# A minibinder against ribosomal protein uL11

The target was large ribosomal subunit protein uL11.

Target sequence: MAAKKVVKQIKLQVEAGKANPAPPVGPALGQAGLNIMEFCKQFNERSKNQMGLKLPVVITVYSDRSFTFVTKSPPAALLVMKALGLQGGSATPHTVKVGTIKRAQLEEIAKTKMEDLNANDMDAAVKIIAGTCRSMGVNVE

Starting binder sequence: PPPIEELSLAELMAVMRAILFRMLRIYDRFQDNDDGAMSEADFDEYERLMEEFEEYEEAYLNQ

The two are predicted to dock like this:
């Protein structure tokens, strides 16, 4: 079997669950000869739990005109920082005592990340994200 | 930068937080932009930071 060769990569920003053939998706994929509707279907299915976010996407185009893509959704740790209102640049990360993240906030983040965490229930997902919080120095309660 | 294997637990946490703050700055700029366009440089930096974070996180978990 001949290995597929990468022809190009297309980098887009697409709203979760809302990919459609309009610009910028349609023209970019159409110029590369890809099946625009197939991409939209797959992207919307994989991103349905992240509605409300714009997702960075890297689409890899292969020599047989097939494609794969990866969404670069944020790590749970980043979502925690965002929920607490921490900002980069001017914040003092070495002294972040902030933060007590509330369980309700953790549950919301866990719901968004549930499929990525392979958790069977909310308590398991929350425990995983709580561990991430502790590694960042964020209190949980 | 020193090799990951030489970092203490506290040093790993500090590097991971620094990476996350840099990613957060890019992410917030991207989410706030009505056009939704991330510059190619910002996109590449975001990808690089995410891969770097995963390496440090793995080292943190393995100690």
């Amino acid at each position: 079997m001949a290995a597929k060769k990468v022809v190009k990569q297309i980098k887009l920003q697409v709203e979760a669950g809302k990919a459609n053939p309009a610009p910028p998706v349609g023209p970019a994929l159409g110029q590369a000869g890809l099946n625009i509707m197939e991409f939209c279907k797959q992207f919307n299915e994989r991103s349905k739990n992240q509605m409300g976010l714009k997702l960075p996407v890297v689409i890899t185009v292969y020599s047989d005109r097939s494609f794969t893509f990866v969404t670069k959704s944020p790590p749970a740790a980043l979502l925690v920082m965002k929920a607490l209102g921490l900002q980069g640049g001017s914040a003092t990360p070495h002294t972040v005592k902030v933060g007590t993240i509330k369980r309700a906030q953790l549950e919301e983040i866990a719901k968004t990340k549930m499929e990525d965490l392979n958790a069977n229930d909310m308590d398991a997902a929350v425990k995983i994200i709580a561990g991430t919080c502790r590694s960042m120095g964020v209190n949980v309660e | 930068p020193p090799p990951i294997e030489e970092l203490s637990l506290a040093e790993l946490m500090a590097v991971m937080r620094a990476i996350l703050f840099r990613m957060l700055r890019i992410y917030d700029r991207f989410q706030d932009n009505d056009d939704g366009a991330m510059s190619e440089a910002d996109f590449d930096e975001y990808e690089r930071l995410m891969e770097e974070f995963e390496e440090y996180e793995e080292a943190y978990l393995n100690q």

All structures and binding outcomes described here were predicted by computation, and none was measured in an assay.

## The binder helices facing target M81 and S135

The first variant, Y60F, ranked about level with the starting binder, which remained the template for further changes. In the binder's second helix, Y60 had rested against target S135. Without the hydroxyl, the ring kept that contact and also reached target R134, to no evident advantage.

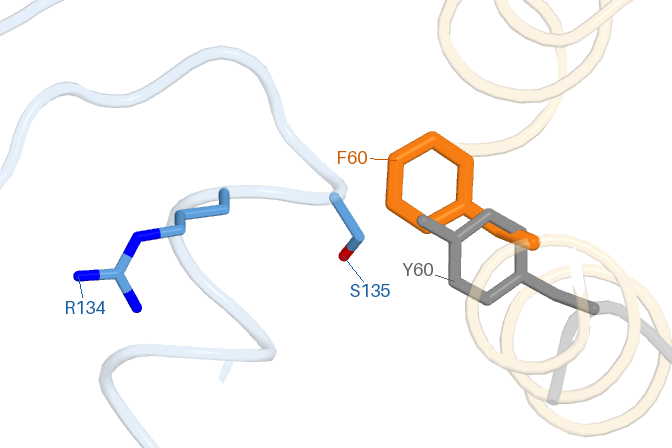
Y60F beside target R134 and S135, with the old side chain in gray, the new one in orange and target residues in blue. These views use one predicted model apiece and draw its polar contacts as dashes; the text counts only contacts that most of the models share.

F21W, M23L and F53H together gave a predicted gain and became the template. In the first helix, W21 still met target M81 but exchanged target Q87 and G88 for L86, P93 and V96. Binder L23 kept target P75 and lost L78, while H53, in the second helix, only grazed the surface. The broader nonpolar face of tryptophan may have helped, although no change was isolated.

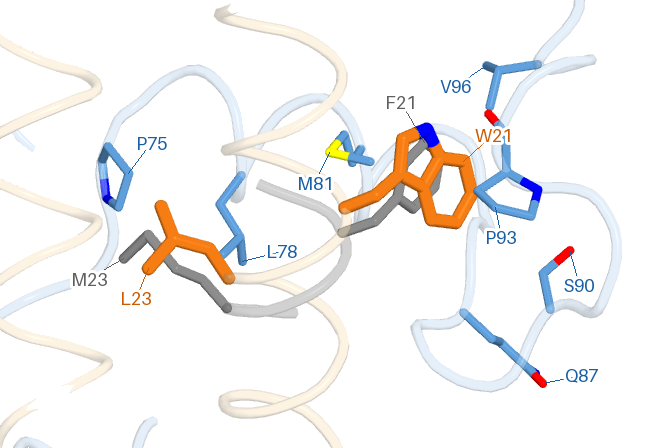
F21W and M23L with target P75, L78, M81, Q87, P93 and V96.

Tried again on this template, Y60F ranked higher and was kept. As before, the ring added target R134 to its contact with S135. These contacts did not explain the different outcome, which suggested that the value of removing the hydroxyl depended on the rest of the binder.

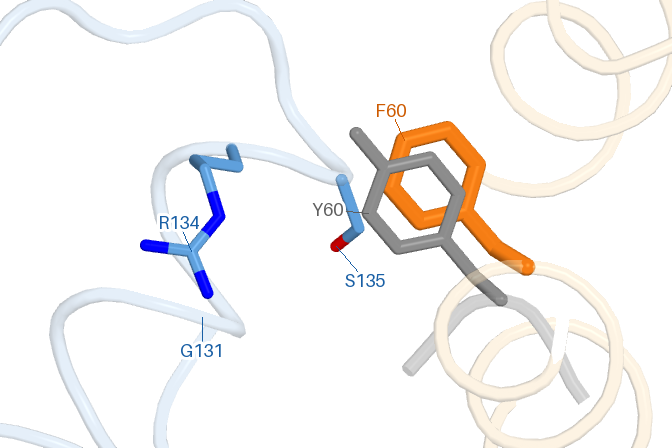
Y60F beside target G131, R134 and S135.

## The connecting loop and the first helix

A37S, in the loop between the binder's helices, left the ranking essentially unchanged and was not adopted. Alanine had only brushed target Q13, and serine found no lasting partner for its hydroxyl.

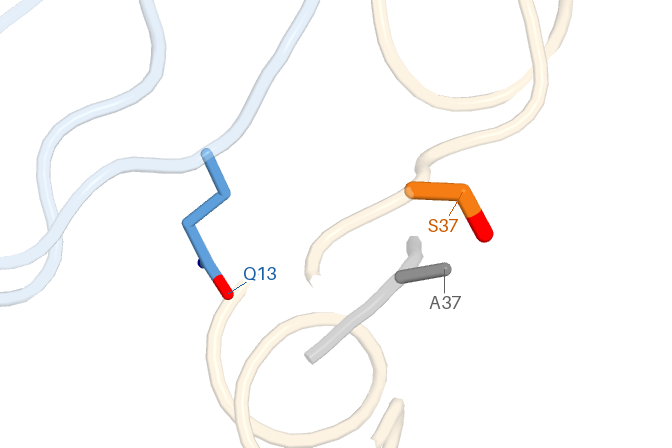
A37S near target Q13.

A variant combining L24F, Q31L and A37L ranked far lower. Binder L24 had nestled among target L78, M81, K82, L86, Q87 and G88; phenylalanine lost K82, and nearby binder L20 lost target M81 and M136. Binder L31 gave up the glutamine's contact with target K54, while L37 stayed peripheral. A rigid ring at position 24 may have disturbed the helix's fit, but the accompanying changes could also have contributed.

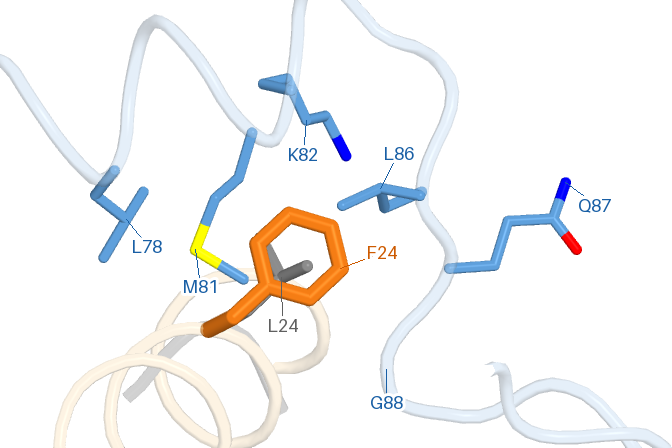
L24F among target L78, M81, K82, L86, Q87 and G88.

## Along the second helix

M50H produced neither a predicted gain nor a loss, so the template stood. Histidine preserved the methionine's contacts with target K72 and P75 and added P74. Binder E40 and E54 gained salt bridges to target K11 and K72, respectively, but binder Y46 lost its hydrogen bond to the K72 backbone. These effects may have cancelled.

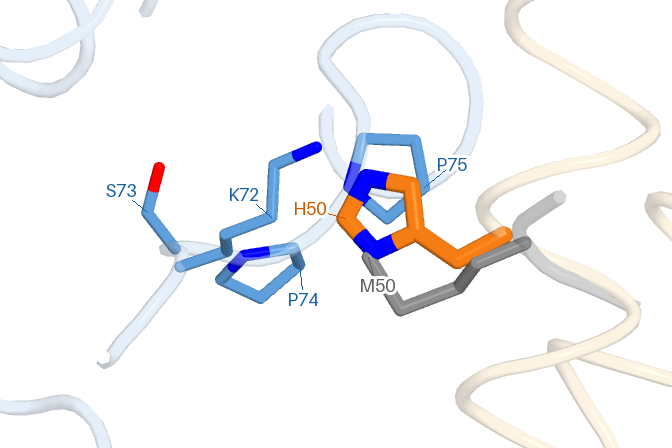
M50H beside target K72, S73, P74 and P75.

With R25A, Y46I and E47W, the design was expected to be a weaker binder. W47 spread across target P56 to V58 and V70 to K72, at the cost of the glutamate's salt bridge to K72. I46 could not supply the tyrosine's hydrogen bond to the target backbone, and A25, in the first helix, lay against target G88. The wider nonpolar contact perhaps failed to repay the polar interactions lost.

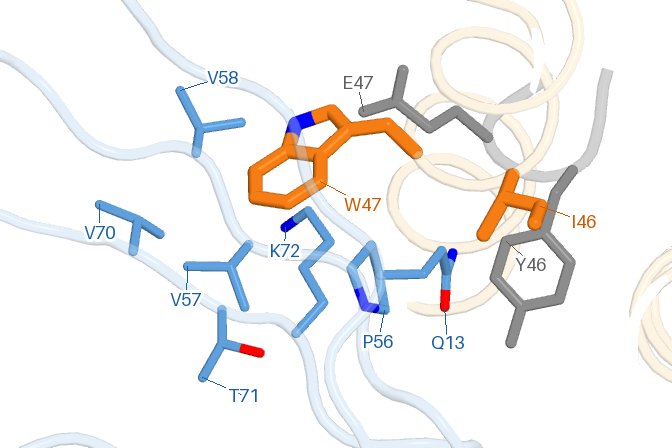
E47W and Y46I with target Q13, P56 to V58 and V70 to K72.

F60M alone caused a large predicted loss. Phenylalanine had lain against target R134 and S135, whereas methionine made no persistent contact. The hydrogen bond from binder E57 to target T132 also disappeared. Since both tyrosine and phenylalanine had engaged this target helix, a flat ring probably suited it better than a flexible nonpolar chain.

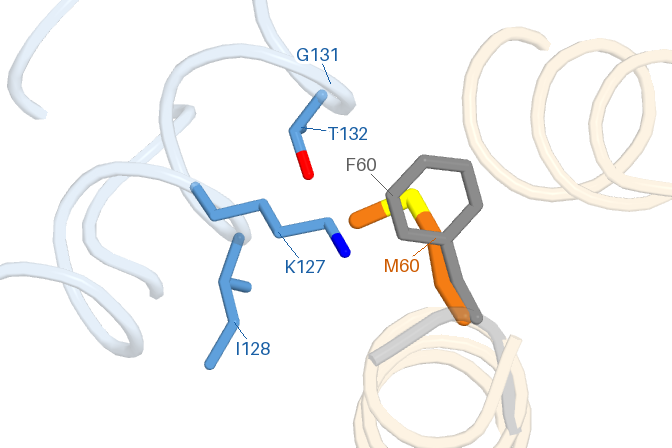
F60M with target K127, I128, G131 and T132, the old binder superimposed on the new pose.

## The target strand at K11 and the helix at M136

The variant carrying M16I, M38I and F43M ranked higher and became the template. In the binder's loop, M38 had scarcely reached the target; I38 lay against target K11, L12, Q13 and P56 and formed a backbone-to-backbone hydrogen bond with K11. Isoleucine favors an extended backbone, which may have encouraged pairing with this strand.

In the first helix, I16 added target M136 to the existing S135 contact. In the second, M43 kept target K11, P56 and V58 but lost V57. The gain could be assigned only to the combination.

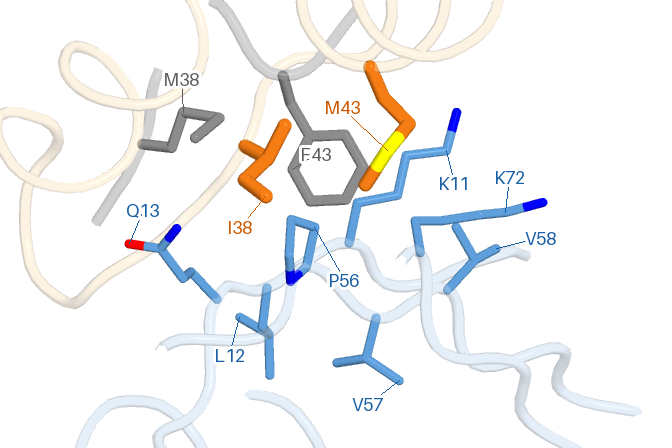
F43M and M38I with target K11 to Q13, P56 to V58 and K72.

I16Y, L20Y and I38V together ranked far lower. The binder could not be placed reliably, so its new contacts were unknown. In the template, I16 had met target S135 and M136, and L20 had fitted among target A77, M81 and M136. Bulky tyrosines may have crowded this largely nonpolar patch, though the shorter side chain at binder position 38 could also have mattered.

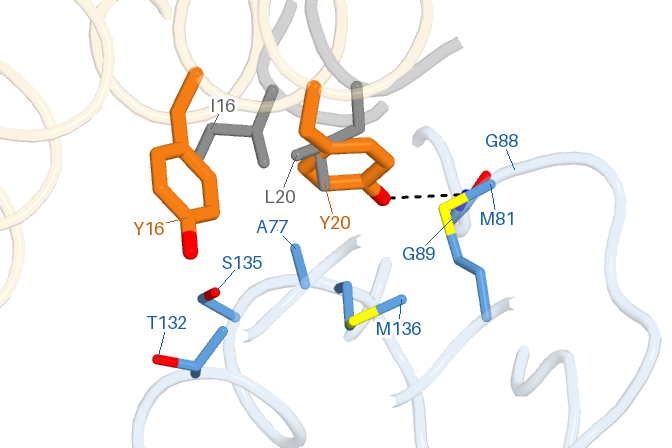
L20Y and I16Y with target A77, M81, T132, S135 and M136.

A large predicted loss followed R17I, L20D and L23E, and the binder shifted on the target. I17 lacked the arginine's hydrogen bonds to the backbone of target V96 and K97. D20 left target M81 and M136 to hydrogen-bond with the backbone of A76 and A77, while binder E23 lay against target P75. Burying carboxylates on a nonpolar surface is costly and plausibly drove the rearrangement.

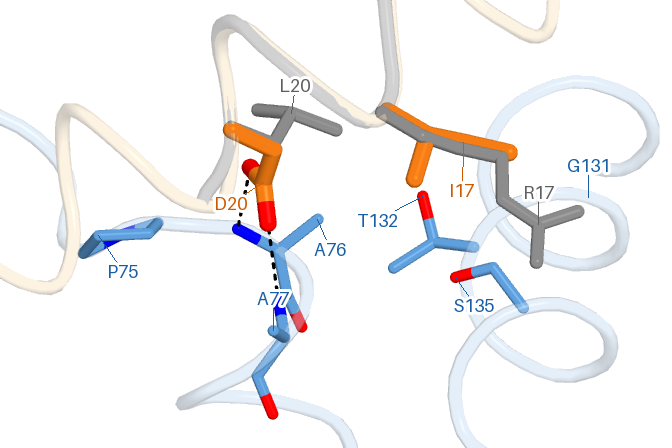
L20D and R17I with target P75 to A77, G131, T132 and S135, the old binder superimposed on the new pose.

## The loop and the polar contacts of the helices

D35G ranked about the same as the template and was not carried forward. Both aspartate and glycine merely skimmed target P24, so this loop side chain apparently contributed little.

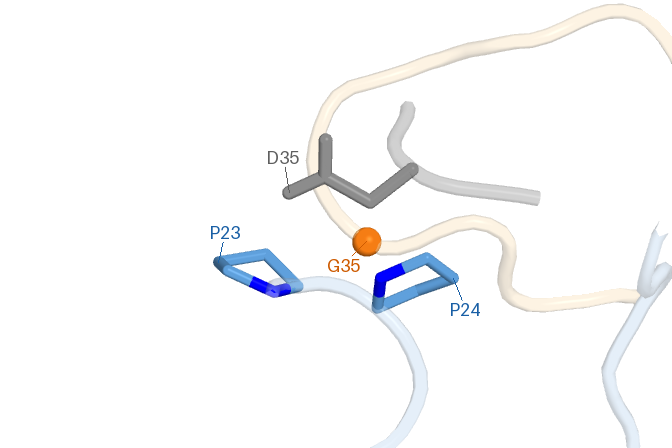
D35G near target P23 and P24.

A37E also made no appreciable difference and was set aside. Glutamate settled against target L12, where alanine had been only marginally in touch with K11 and L12. No salt bridge to target K11 appeared, despite the complementary charge.

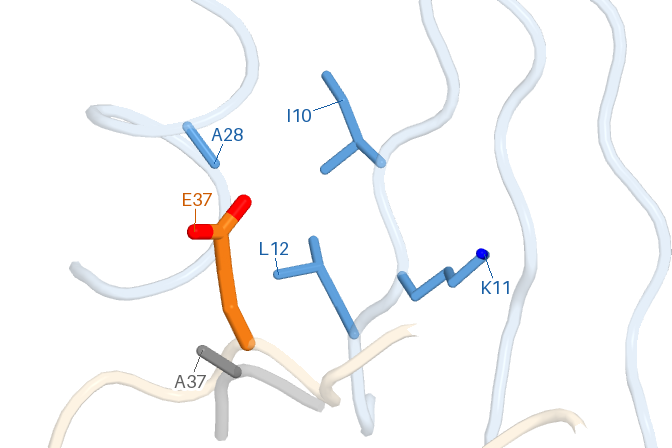
A37E with target I10, K11, L12 and A28.

The charge reversal E57K, in the second helix, held the ranking steady without replacing the template. Lysine stayed against target T132 but lost the glutamate's hydrogen bond to it, suggesting that this bond was dispensable.

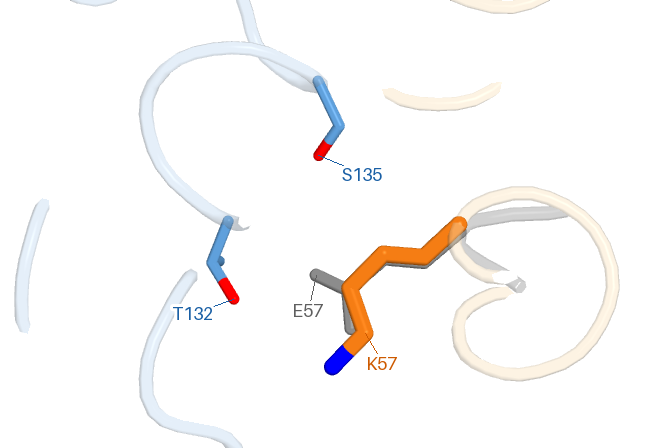
E57K beside target T132 and S135.

R17Q was expected to bind about as well as the template, which was retained. From the first helix, arginine had hydrogen-bonded to the backbone of target V96 and K97. Glutamine touched V96 and bonded to the backbone of target M136 instead, so one polar attachment may have substituted for another.

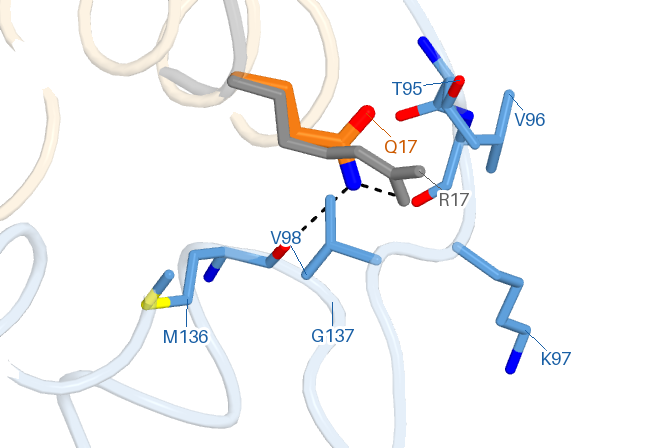
R17Q with target T95 to V98, M136 and G137.

## The helical face from target P56 to T132

Combining I16T, Y46W and H53S brought a large predicted loss. W46 lay against target P74 and L78, abandoning the tyrosine's contacts with target P56 and K72 and its backbone hydrogen bond. T16 kept target M136 but lost S135, and S53 gave up the histidine's faint contacts. The displaced ring and the smaller, more polar residue at position 16 were both plausible causes.

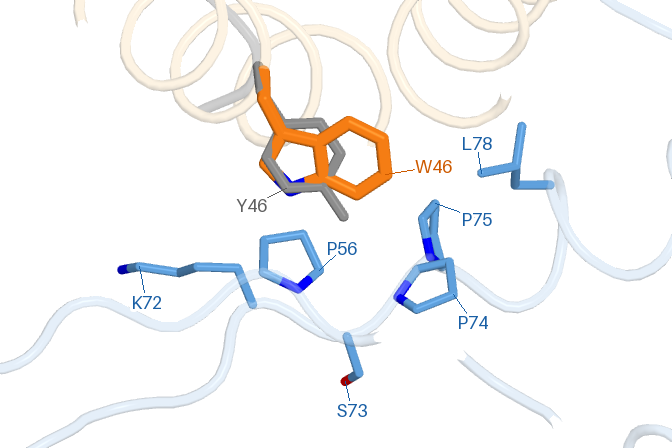
Y46W with target P56, K72 to P75 and L78.

L23M, F30M and L61M ranked alongside the template and were not kept. M23 made firmer contact with target P75 and L78, while binder M30 and M61 preserved contacts with target P56 and G131, respectively. Methionine seemed an adequate nonpolar substitute at these positions.

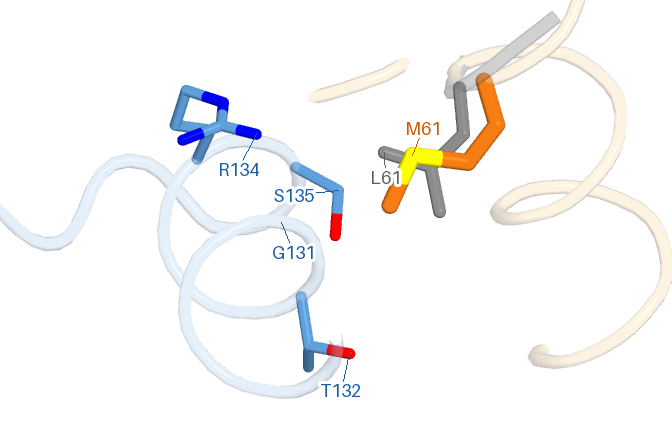
L61M near target G131, T132, R134 and S135.

The variant with L24Y, Y46W and E57T was expected to be a much weaker binder. Y24 kept most of the leucine's neighbors but lost target G88, and T57 no longer reached target T132. Here W46 retained target P56 and a hydrogen bond to the K72 backbone, so that bond did not suffice to protect the ranking. Crowding at position 24 would also fit the L24F variant, but neither aromatic change was tested alone.

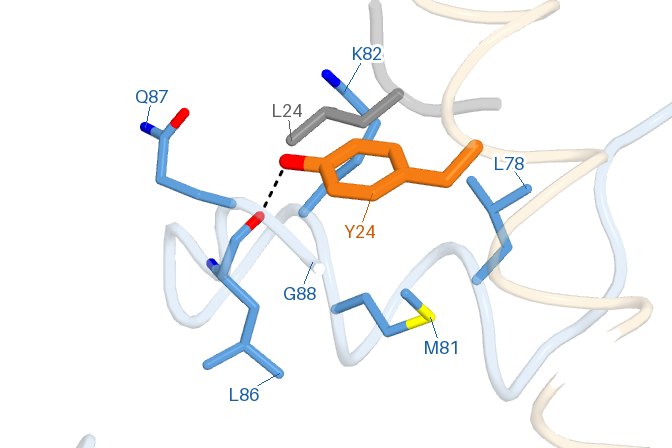
L24Y among target L78, M81, K82, L86, Q87 and G88.

## The interface as a whole

The best design carried M16I, F21W, M23L, M38I, F43M, F53H and Y60F. It ranked far higher than the starting binder, and its interface was predicted with confidence.

Final binder sequence: PPPIEELSLAELMAVIRAILWRLLRIYDRFQDNDDGAISEADMDEYERLMEEHEEYEEAFLNQ

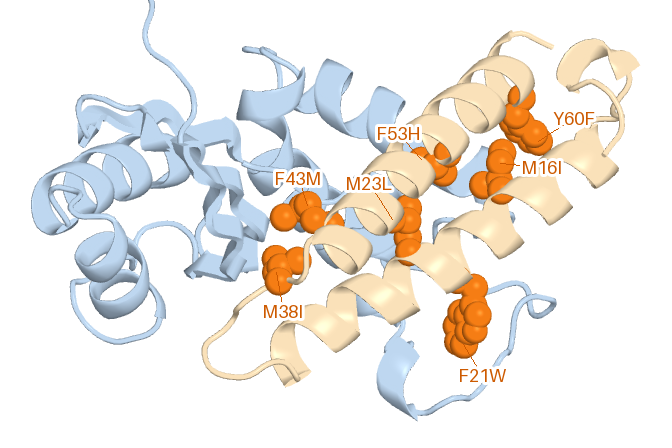
The final complex, with the target in pale blue, the binder in pale orange and side chains that differ from the start as orange spheres.

On the binder's first helix, the predictions favored compact aliphatic side chains: I16 against target S135 and M136, L20 among target A77, M81 and M136, and L24 beside target L78 and M81. A large ring had room at binder position 21, where tryptophan finally rested against target T92 and P93. Binder D28 bordered this face with a salt bridge to target K82, and position 17 accepted either arginine or glutamine as a hydrogen-bond donor.

In the loop, the favored design paired the backbones of G36 and I38 with target Q13 and K11, while the side chains tried at binder positions 35 and 37 made little difference on their own. On the second helix, it placed nonpolar M43 against target P56 and V58, and held target K72 through binder Y46 and E47. The clearest single-change evidence supported an aromatic ring at binder position 60, against target R134 and S135.

The predictions argued directly against methionine at position 60. Less certainly, because these changes came in groups, they disfavored aromatic rings at 16, 20 and 24, threonine at 16, acidic residues at 20 and 23, and replacement of Y46 or E47.